Nanobody variants against Caldicellulosiruptor HPr

The target was HPr, the phosphocarrier protein of the phosphotransferase system, from Caldicellulosiruptor.

Target sequence: MQSLHMKIENSQGISSRAAALLVQVASKFKSLILVEKDEKRANAKSIMGLMSLMVDYGDEITIITDGEDEKEALEAVLRLIQSDFSEQVADEITQQEIKKENNEENDKENNEDDNE

Starting nanobody sequence (numbered sequentially, not by an antibody scheme): QVQLVETGGGLVQPGGSLRLSCTASGFALRNSFSRWVRQAPGKGLEWLSGIQGPNGTTTYADSVKGRFTISRDNAKNTLYLQMNSLQPDDTAVYFCAARTIIPLGKGHYIITPAYWGQGTQVTVSS

Predicted starting complex, target first:
Amino acid sequence: MQSLHMKIENSQGISSRAAALLVQVASKFKSLILVEKDEKRANAKSIMGLMSLMVDYGDEITIITDGEDEKEALEAVLRLIQSDFSEQVADEITQQEIKKENNEENDKENNEDDNE
Amino acid sequence: QVQLVETGGGLVQPGGSLRLSCTASGFALRNSFSRWVRQAPGKGLEWLSGIQGPNGTTTYADSVKGRFTISRDNAKNTLYLQMNSLQPDDTAVYFCAARTIIPLGKGHYIITPAYWGQGTQVTVSS
């Protein structure tokens, strides 16, 4: 399980457009991805869940990822947020994950195994 | 302590090139999410390009893709923006900004609020 705490500095917070892009990116990962504001959690793969949090500029959130690709999921979500929810960045992340899916056939014994 | 300082702005003719530099102190750009943004006269902030510190992945806004190149020198702790084929509507104050990652252990992290430079003026005019 990975978690990251951050202050939202996007001027529109997580708008309906930002939520749709976050769902697009999050849905490419197998891990559970949650966004927490205060004591409320929403699944990042659910646009209605994300919108119910009403994340505004200056709000503090925690991103939680849990699963096989939890590190990659966290990095992708952060990259999208840091680009101010750029559609181009969401598309690039999505294409990168499609390429990984197509190329995973040559990797039989690699698993994430270094947790010190 | 923490500081970002932009340099390399100036006056350039249409079609010209400039390279902006942003030197960081008090934190490492290699562990940060760094970006260039600009503000044209009377306009809001426009995100241009970003570089993800740990893996070096770069991204670009469509308005500058193919003309601008972001890069980073970790040894000099300096972020660059190479700008080619400049046009009058590229006239703006250019800022660098960064947020750094602080590990807390056991897979928990904090990312800082953004640090901002003071900006450097780029004017594209004949």

All structures and binding effects described here were predicted by computation, not measured in a laboratory.

The first variant made two substitutions in the starting nanobody, Thr59Ser in CDR2 and His108Tyr in CDR3. Thr59 had rested against target Arg79 and Val89, and His108 had formed a hydrogen bond with target Ser3. The pair was predicted to diminish binding sharply. No reliable complex emerged, and the effects of the two substitutions could not be separated. The starting design remained the parent sequence, the best so far and the basis for the next variant.

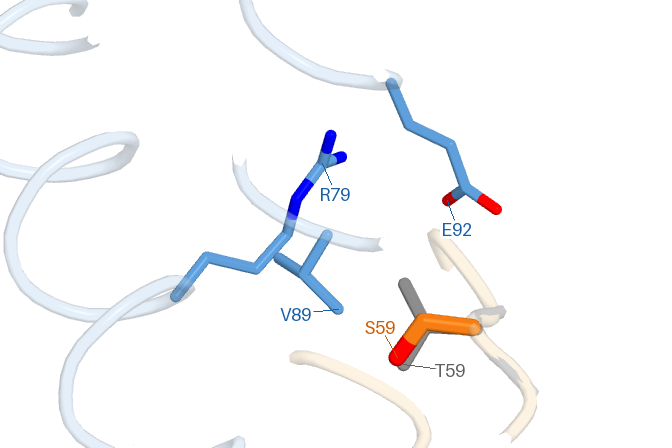
Thr59Ser overlaid on the parent's pose, with the old side chain in gray, the new one in orange and target Arg79, Val89 and Glu92 in blue. Here and below, any dashes link polar atoms that lie close in one sampled model; the description keeps to bonds found in a majority of the models.

His108Val changed only the histidine that bonded to target Ser3. This too was predicted to diminish binding greatly, and it was dropped. The binding arrangement was uncertain, but a valine side chain cannot form hydrogen bonds, so losing the link to Ser3 was a plausible cause.

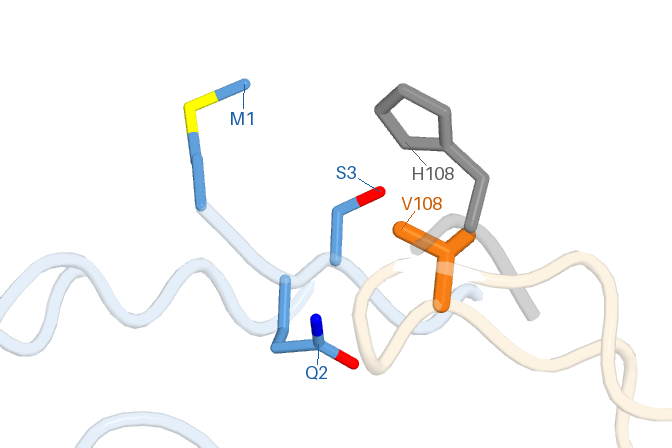
His108Val overlaid on the parent's pose, beside target Met1, Gln2 and Ser3.

Thr59Asn was combined with His108Tyr, again altering the residues that met target Arg79, Val89 and Ser3. Predicted binding was much diminished, and the parent sequence stood. The nanobody could not be placed with confidence. All three variants lacking His108 had fared badly, suggesting that the site favored histidine's particular size and hydrogen bonding, while the role of position 59 stayed unresolved.

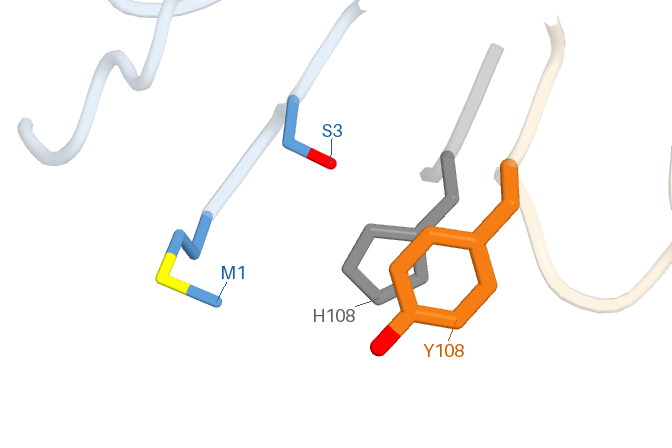
His108Tyr overlaid on the parent's pose, beside target Met1 and Ser3.

Tyr109Phe removed the hydroxyl from a CDR3 residue that lay against target Leu4 and paired its backbone with target Ser3 and His5. The substitution was predicted to diminish binding and was not kept. It gave no dependable structure. Phenylalanine retains both the ring and the backbone groups, so the hydroxyl seemed to matter, although the parent's contacts did not show why.

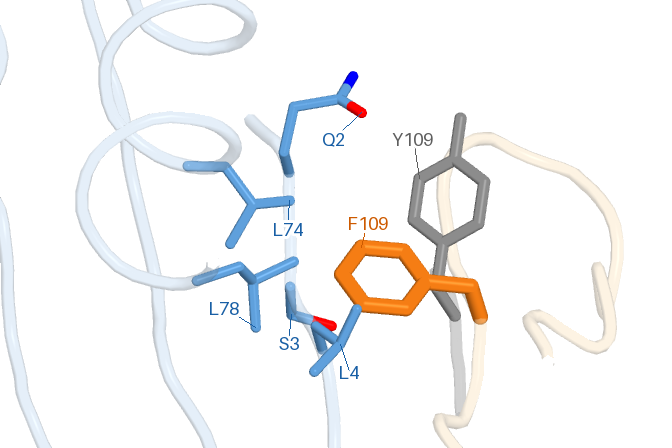
Tyr109Phe overlaid on the parent's pose, among target Gln2, Ser3, Leu4, Leu74 and Leu78.

Gly107Asn added a side chain where the CDR3 backbone was hydrogen bonded to the backbone of target Ser3. Modelled binding was strongly diminished, and glycine stayed. The variant had no well-defined position on the target. Glycine may have allowed a close approach or a loop shape that a residue with a side chain could not easily match.

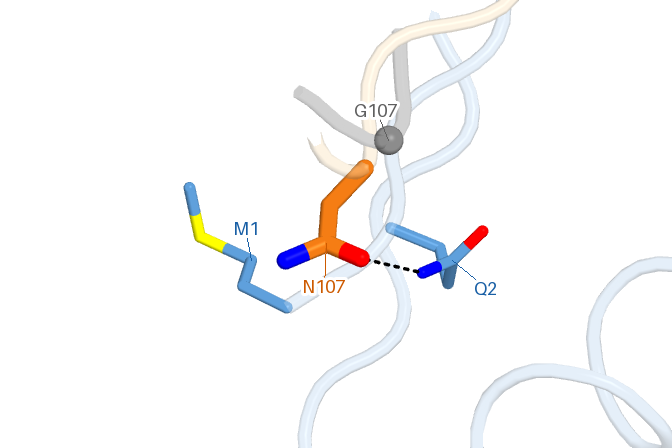
Gly107Asn near target Met1 and Gln2.

The next variant joined Phe33Tyr in CDR1 with Asn55His in CDR2. Phe33 had leaned on target Leu78 and Gln82, whereas Asn55 only grazed target Glu75. Together they were predicted to diminish binding severely, and neither was retained. The modelled complex was unreliable. A hydroxyl pressed against the target helix could have been costly, but the histidine could also have been responsible.

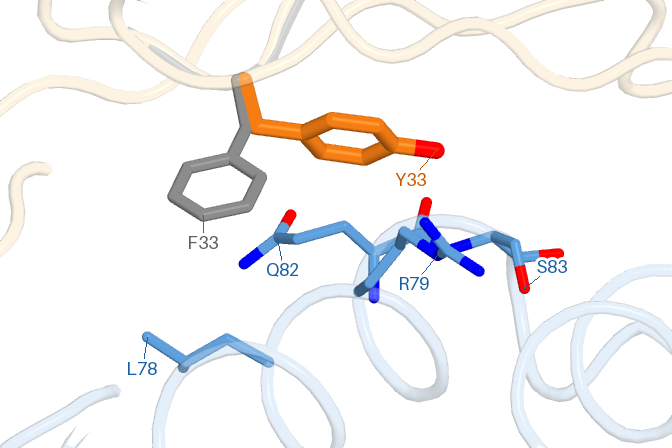
Phe33Tyr overlaid on the parent's pose, facing target Leu78, Arg79, Gln82 and Ser83.

Ile111Glu put an acidic residue in place of a CDR3 isoleucine that touched target Leu4 and Met6 and shared a backbone hydrogen bond with target His5. It was predicted to diminish binding by a wide margin and was discarded. No trustworthy pose was found. The likely problem was the cost of stripping water from a charged group to set it against two nonpolar side chains.

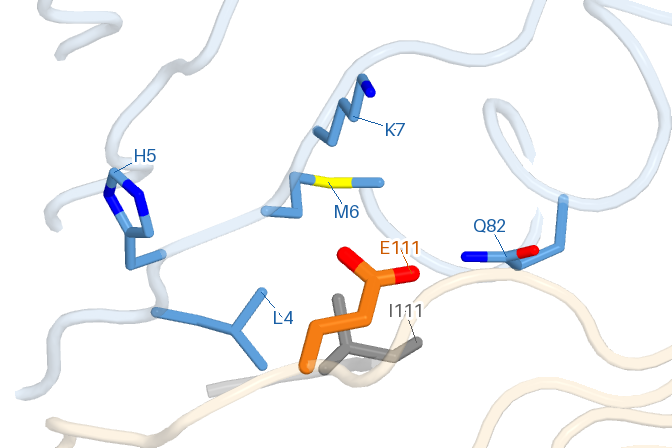
Ile111Glu overlaid on the parent's pose, with target Leu4, His5, Met6, Lys7 and Gln82.

Thr58Arg lengthened a CDR2 residue that had only marginal contact with target Glu92. Predicted binding was essentially unchanged, so the parent sequence was kept. The arginine merely brushed target Arg79 and formed no salt bridge with Glu92. The position appeared too peripheral for the added charge to matter.

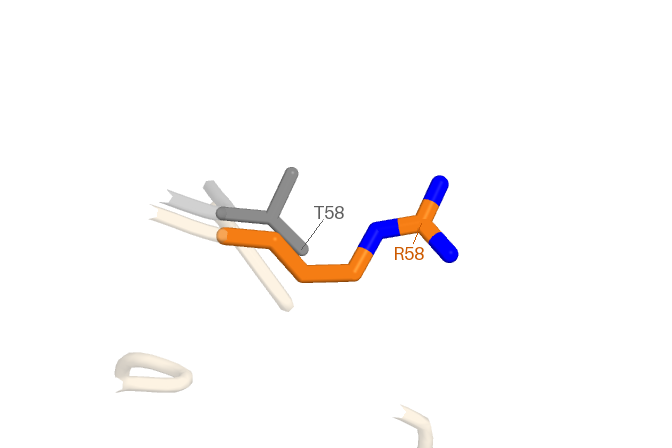
Thr58Arg, with no target residue close enough to be drawn.

Ile111Leu moved the branch point of the side chain that sat against target Leu4 and Met6. This was predicted to boost binding greatly, and the variant became the parent sequence. Leu111 kept those contacts and the backbone bond to target His5, and it also reached target Gln82. Elsewhere, nanobody Gln52 came to rest on target Arg79. Since the two isomers are similar in size and hydrophobicity, leucine's shape probably fitted better between the target's strand and helix.

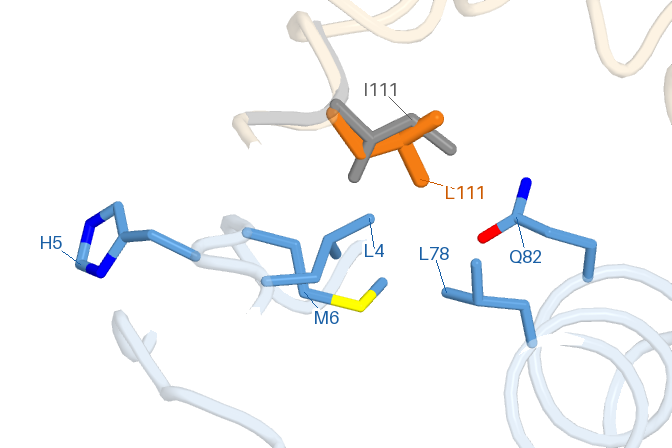
Ile111Leu among target Leu4, His5, Met6, Leu78 and Gln82.

Gln52Asp placed a negative charge on the CDR2 residue now lying against target Arg79. It made little difference to computed binding and was not adopted. Asp52 still touched Arg79, without forming a salt bridge. Nanobody Trp47, Arg99 and Tyr109 gained contacts with target Val89, Gln82 and Gln2, respectively, while nanobody Asn55 lost a hydrogen bond to target Glu75. These shifts may have offset one another.

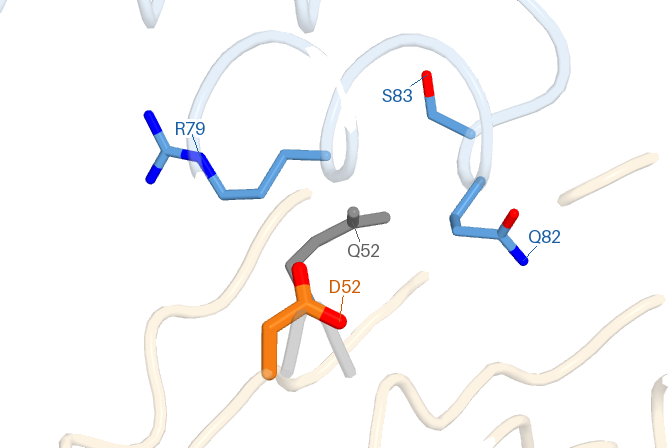
Gln52Asp beside target Arg79, Gln82 and Ser83.

Arg99Trp replaced a CDR3 arginine that formed a salt bridge with target Glu9 and hydrogen bonds with target Gln82 and the backbone of target Lys7. The substitution was predicted to diminish binding heavily and was rejected. Trp99 lay against Gln82 but made none of those polar links, and nanobody Asn55 lost its bond to target Glu75. New contacts from nanobody Arg35, Lys65 and Ile101 apparently could not make up for a charged group that tied several parts of the target together.

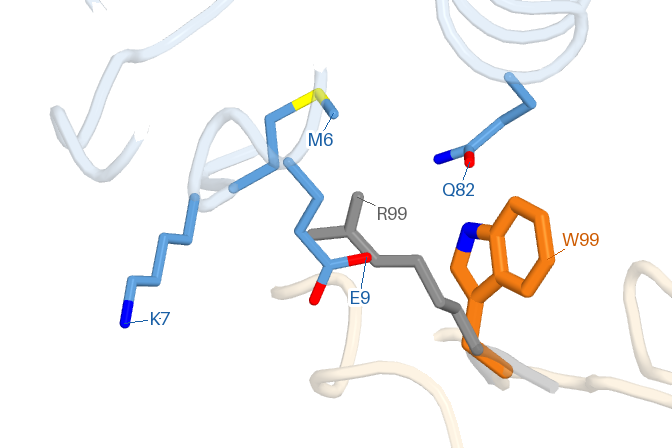
Arg99Trp with target Met6, Lys7, Glu9 and Gln82.

Gly107Ala added just a methyl group to the residue paired with the backbone of target Ser3. Binding was diminished in the prediction, and the parent sequence stayed as it was. Ala107 preserved the backbone bond and touched target Gln2, and nanobody Gln52 gained a bond to the backbone of target Glu75, so the contacts did not explain the loss. Taken with Gly107Asn, the result suggested that the loop relied on glycine's conformational freedom.

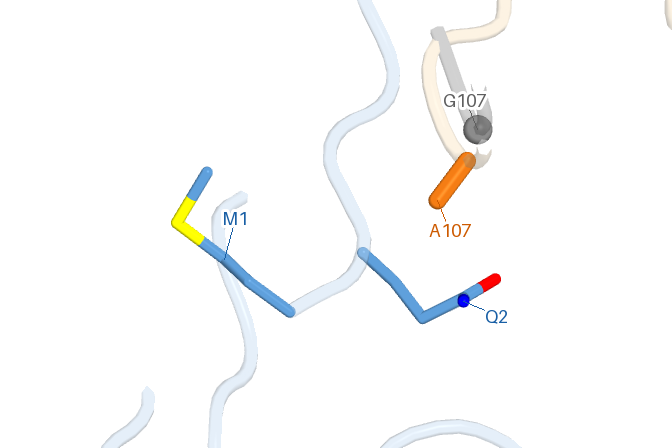
Gly107Ala near target Met1 and Gln2.

Leu111Thr introduced a smaller, partly polar side chain where leucine met target Leu4, Met6 and Gln82. It was predicted to diminish binding steeply, so leucine was retained. The complex could not be modelled with confidence. Threonine probably covered too little of the nonpolar patch and brought a hydroxyl into it, consistent with the poor showing of glutamate here.

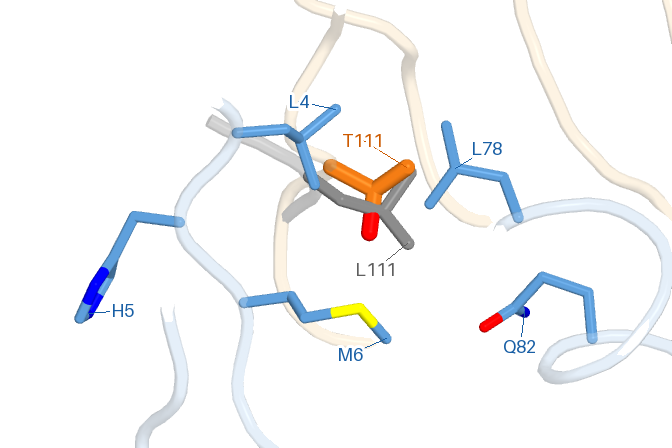
Leu111Thr overlaid on the parent's pose, among target Leu4, His5, Met6, Leu78 and Gln82.

Phe33Ala in CDR1 was paired with Ile110Tyr in CDR3. Phe33 had contacted target Leu78 and Gln82, and Ile110 had only skimmed target Leu4 and His5. The combination was predicted to boost binding, and both substitutions entered the parent sequence. Tyr110 settled against His5, while Ala33 scarcely reached the helix. Nanobody Gln52 gained contact with target Leu78 and a bond to the backbone of target Glu75, nanobody Trp47 met target Val89, and nanobody Asn55 lost its bond to Glu75. The tyrosine ring may have given His5 a broader surface, and alanine may have made room for Gln52, but neither substitution was tested alone.

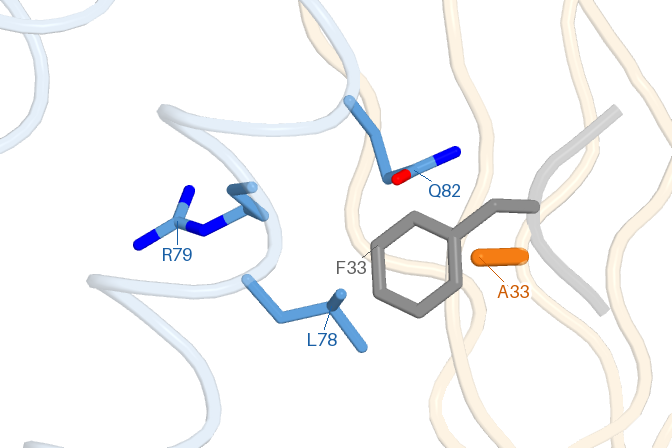
Phe33Ala facing target Leu78, Arg79 and Gln82.

Arg99Phe exchanged the arginine linking target Lys7, Glu9 and Gln82 for a nonpolar ring. Computed binding was greatly diminished, and the variant was set aside. Phe99 made only glancing contact with Glu9 and Gln82. Nanobody Gln52 lost its hold on target Glu75 and Leu78, although nanobody Arg35 gained a bond to the Gln82 backbone. As with tryptophan, aromatic bulk seemed a poor replacement for arginine's charge and hydrogen bond donors.

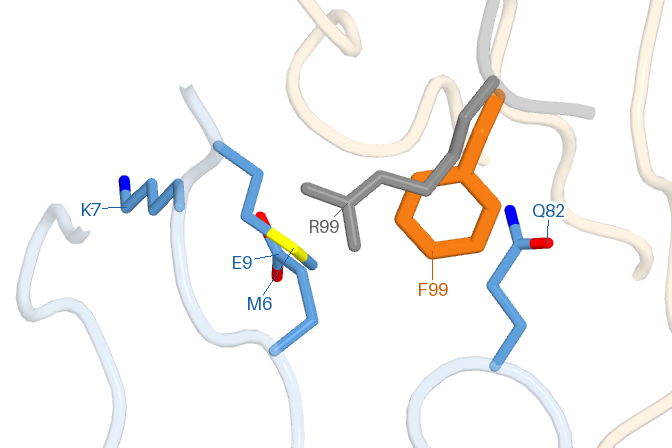
Arg99Phe with target Met6, Lys7, Glu9 and Gln82.

Another variant carried Gln52Val and Ala114Glu. Gln52 had lain against target Leu78 and Arg79 and bonded to the helix backbone at Glu75 and Arg79, while the backbone of Ala114 in CDR3 bonded to target Glu9. Predicted binding stayed about level, and the pair was not carried forward. Val52 kept the packing without the hydrogen bonds, and Glu114 kept its backbone bond but brought a like charge close to Glu9. Nanobody Ala33 gained contact with Leu78, and nanobody Ser34 and Arg35 bonded to target Gln82. These gains may have balanced the repulsion and some contacts lost by nanobody Arg99 and Leu111.

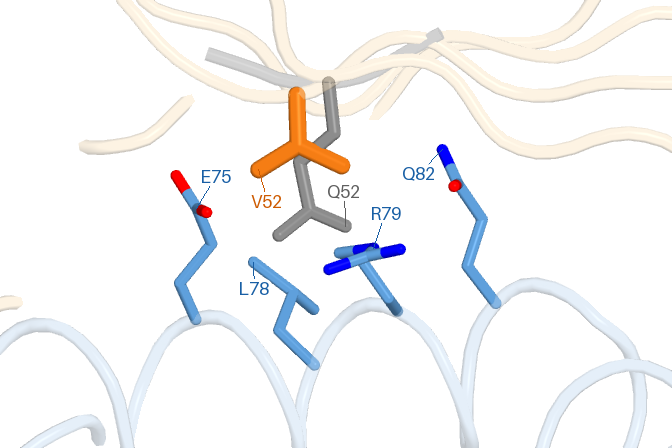
Gln52Val beside target Glu75, Leu78, Arg79 and Gln82.

Asn55Glu altered a CDR2 residue that by then had no stable contact with the target. The substitution was predicted to boost binding and was taken into the parent sequence. Glu55 made no lasting contact either, so the contacts offered no explanation. An effect on loop shape or longer-range electrostatics was possible.

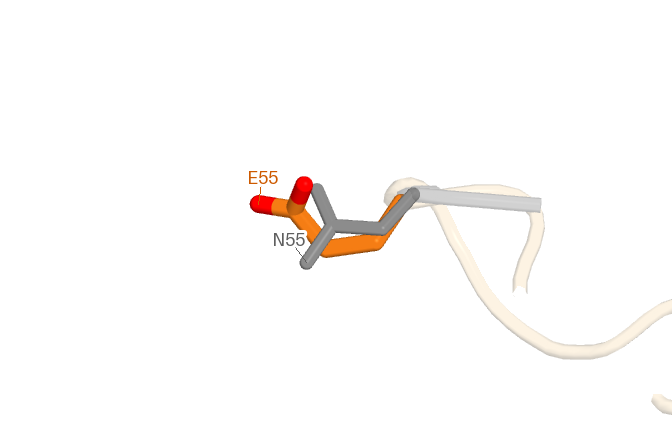
Asn55Glu, with no target residue near enough to be drawn.

Gln52Val was also tried with Lys106Pro in CDR3. Gln52 still engaged target Glu75, Leu78 and Arg79, and Lys106 lightly touched target Met1. This pair was predicted to diminish binding and was not kept. Val52 again retained the packing but not the hydrogen bonds, and Pro106 had no consistent partner. Nanobody residues 33 to 35 gained contacts with the helix, while nanobody Arg99 lost its bond to target Gln82. Proline may have constrained the loop next to Gly107, but the earlier valine variant had a different parent and partner substitution, so the cause remained uncertain.

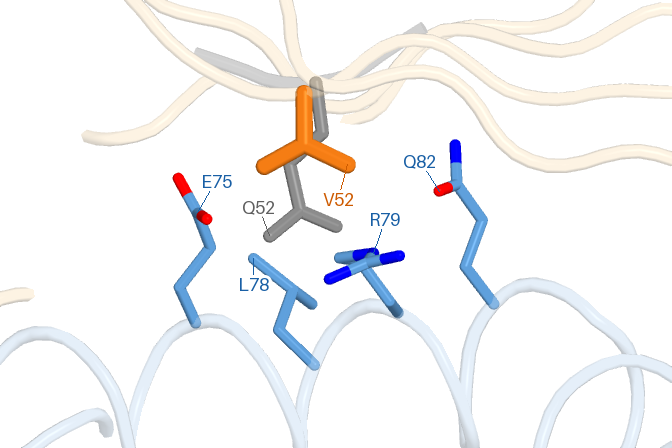
Gln52Val, from the variant with Lys106Pro, beside target Glu75, Leu78, Arg79 and Gln82.

The best design overall carried Phe33Ala, Asn55Glu, Ile110Tyr and Ile111Leu. Together these were predicted to boost binding greatly over the starting nanobody, and the interface was modelled with confidence.

Final nanobody sequence: QVQLVETGGGLVQPGGSLRLSCTASGFALRNSASRWVRQAPGKGLEWLSGIQGPEGTTTYADSVKGRFTISRDNAKNTLYLQMNSLQPDDTAVYFCAARTIIPLGKGHYYLTPAYWGQGTQVTVSS

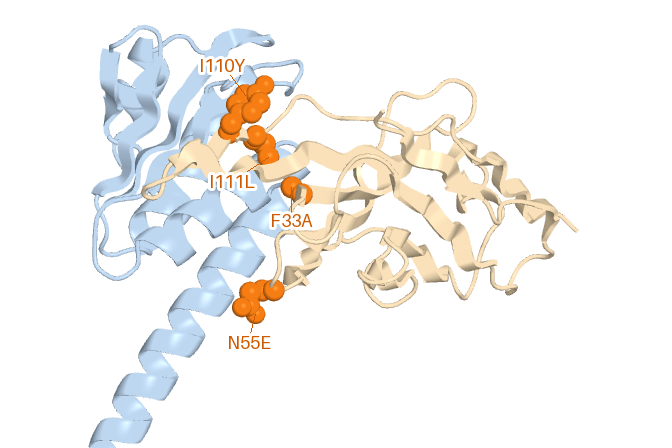
The whole final complex, with the target in pale blue, the nanobody in pale orange and the side chains that differ from the start as orange spheres.

Against this target, the predictions favored a CDR3 that ran alongside the N-terminal strand, with nanobody residues 107, 109 and 111 pairing with the backbone of target Ser3 and His5. The preferred residues were glycine at 107, a hydrogen-bonding histidine at 108, tyrosine at 109 and a hydrophobic residue at 111, where leucine did best against target Leu4 and Met6. They also favored arginine at 99 to join target Lys7, Glu9 and Gln82. A small residue at 33 and tyrosine at 110 were favored as a pair, and glutamate at 55 helped for unclear reasons.

On the target's helical surface, nanobody position 52 lay against Arg79 and tolerated aspartate, though nothing tried there improved on glutamine. Nanobody Thr57 and Thr59 touched target Arg79 and Val89, respectively. The framework added Trp47 against target Ser83 and Val89, Asp62 against target Gln88 and a salt bridge from Lys65 to target Glu92, though these framework residues were never varied. The predictions argued against polar or charged residues at 111, aromatic rings at 99, a side chain at 107, replacing His108 and removing the hydroxyl of Tyr109.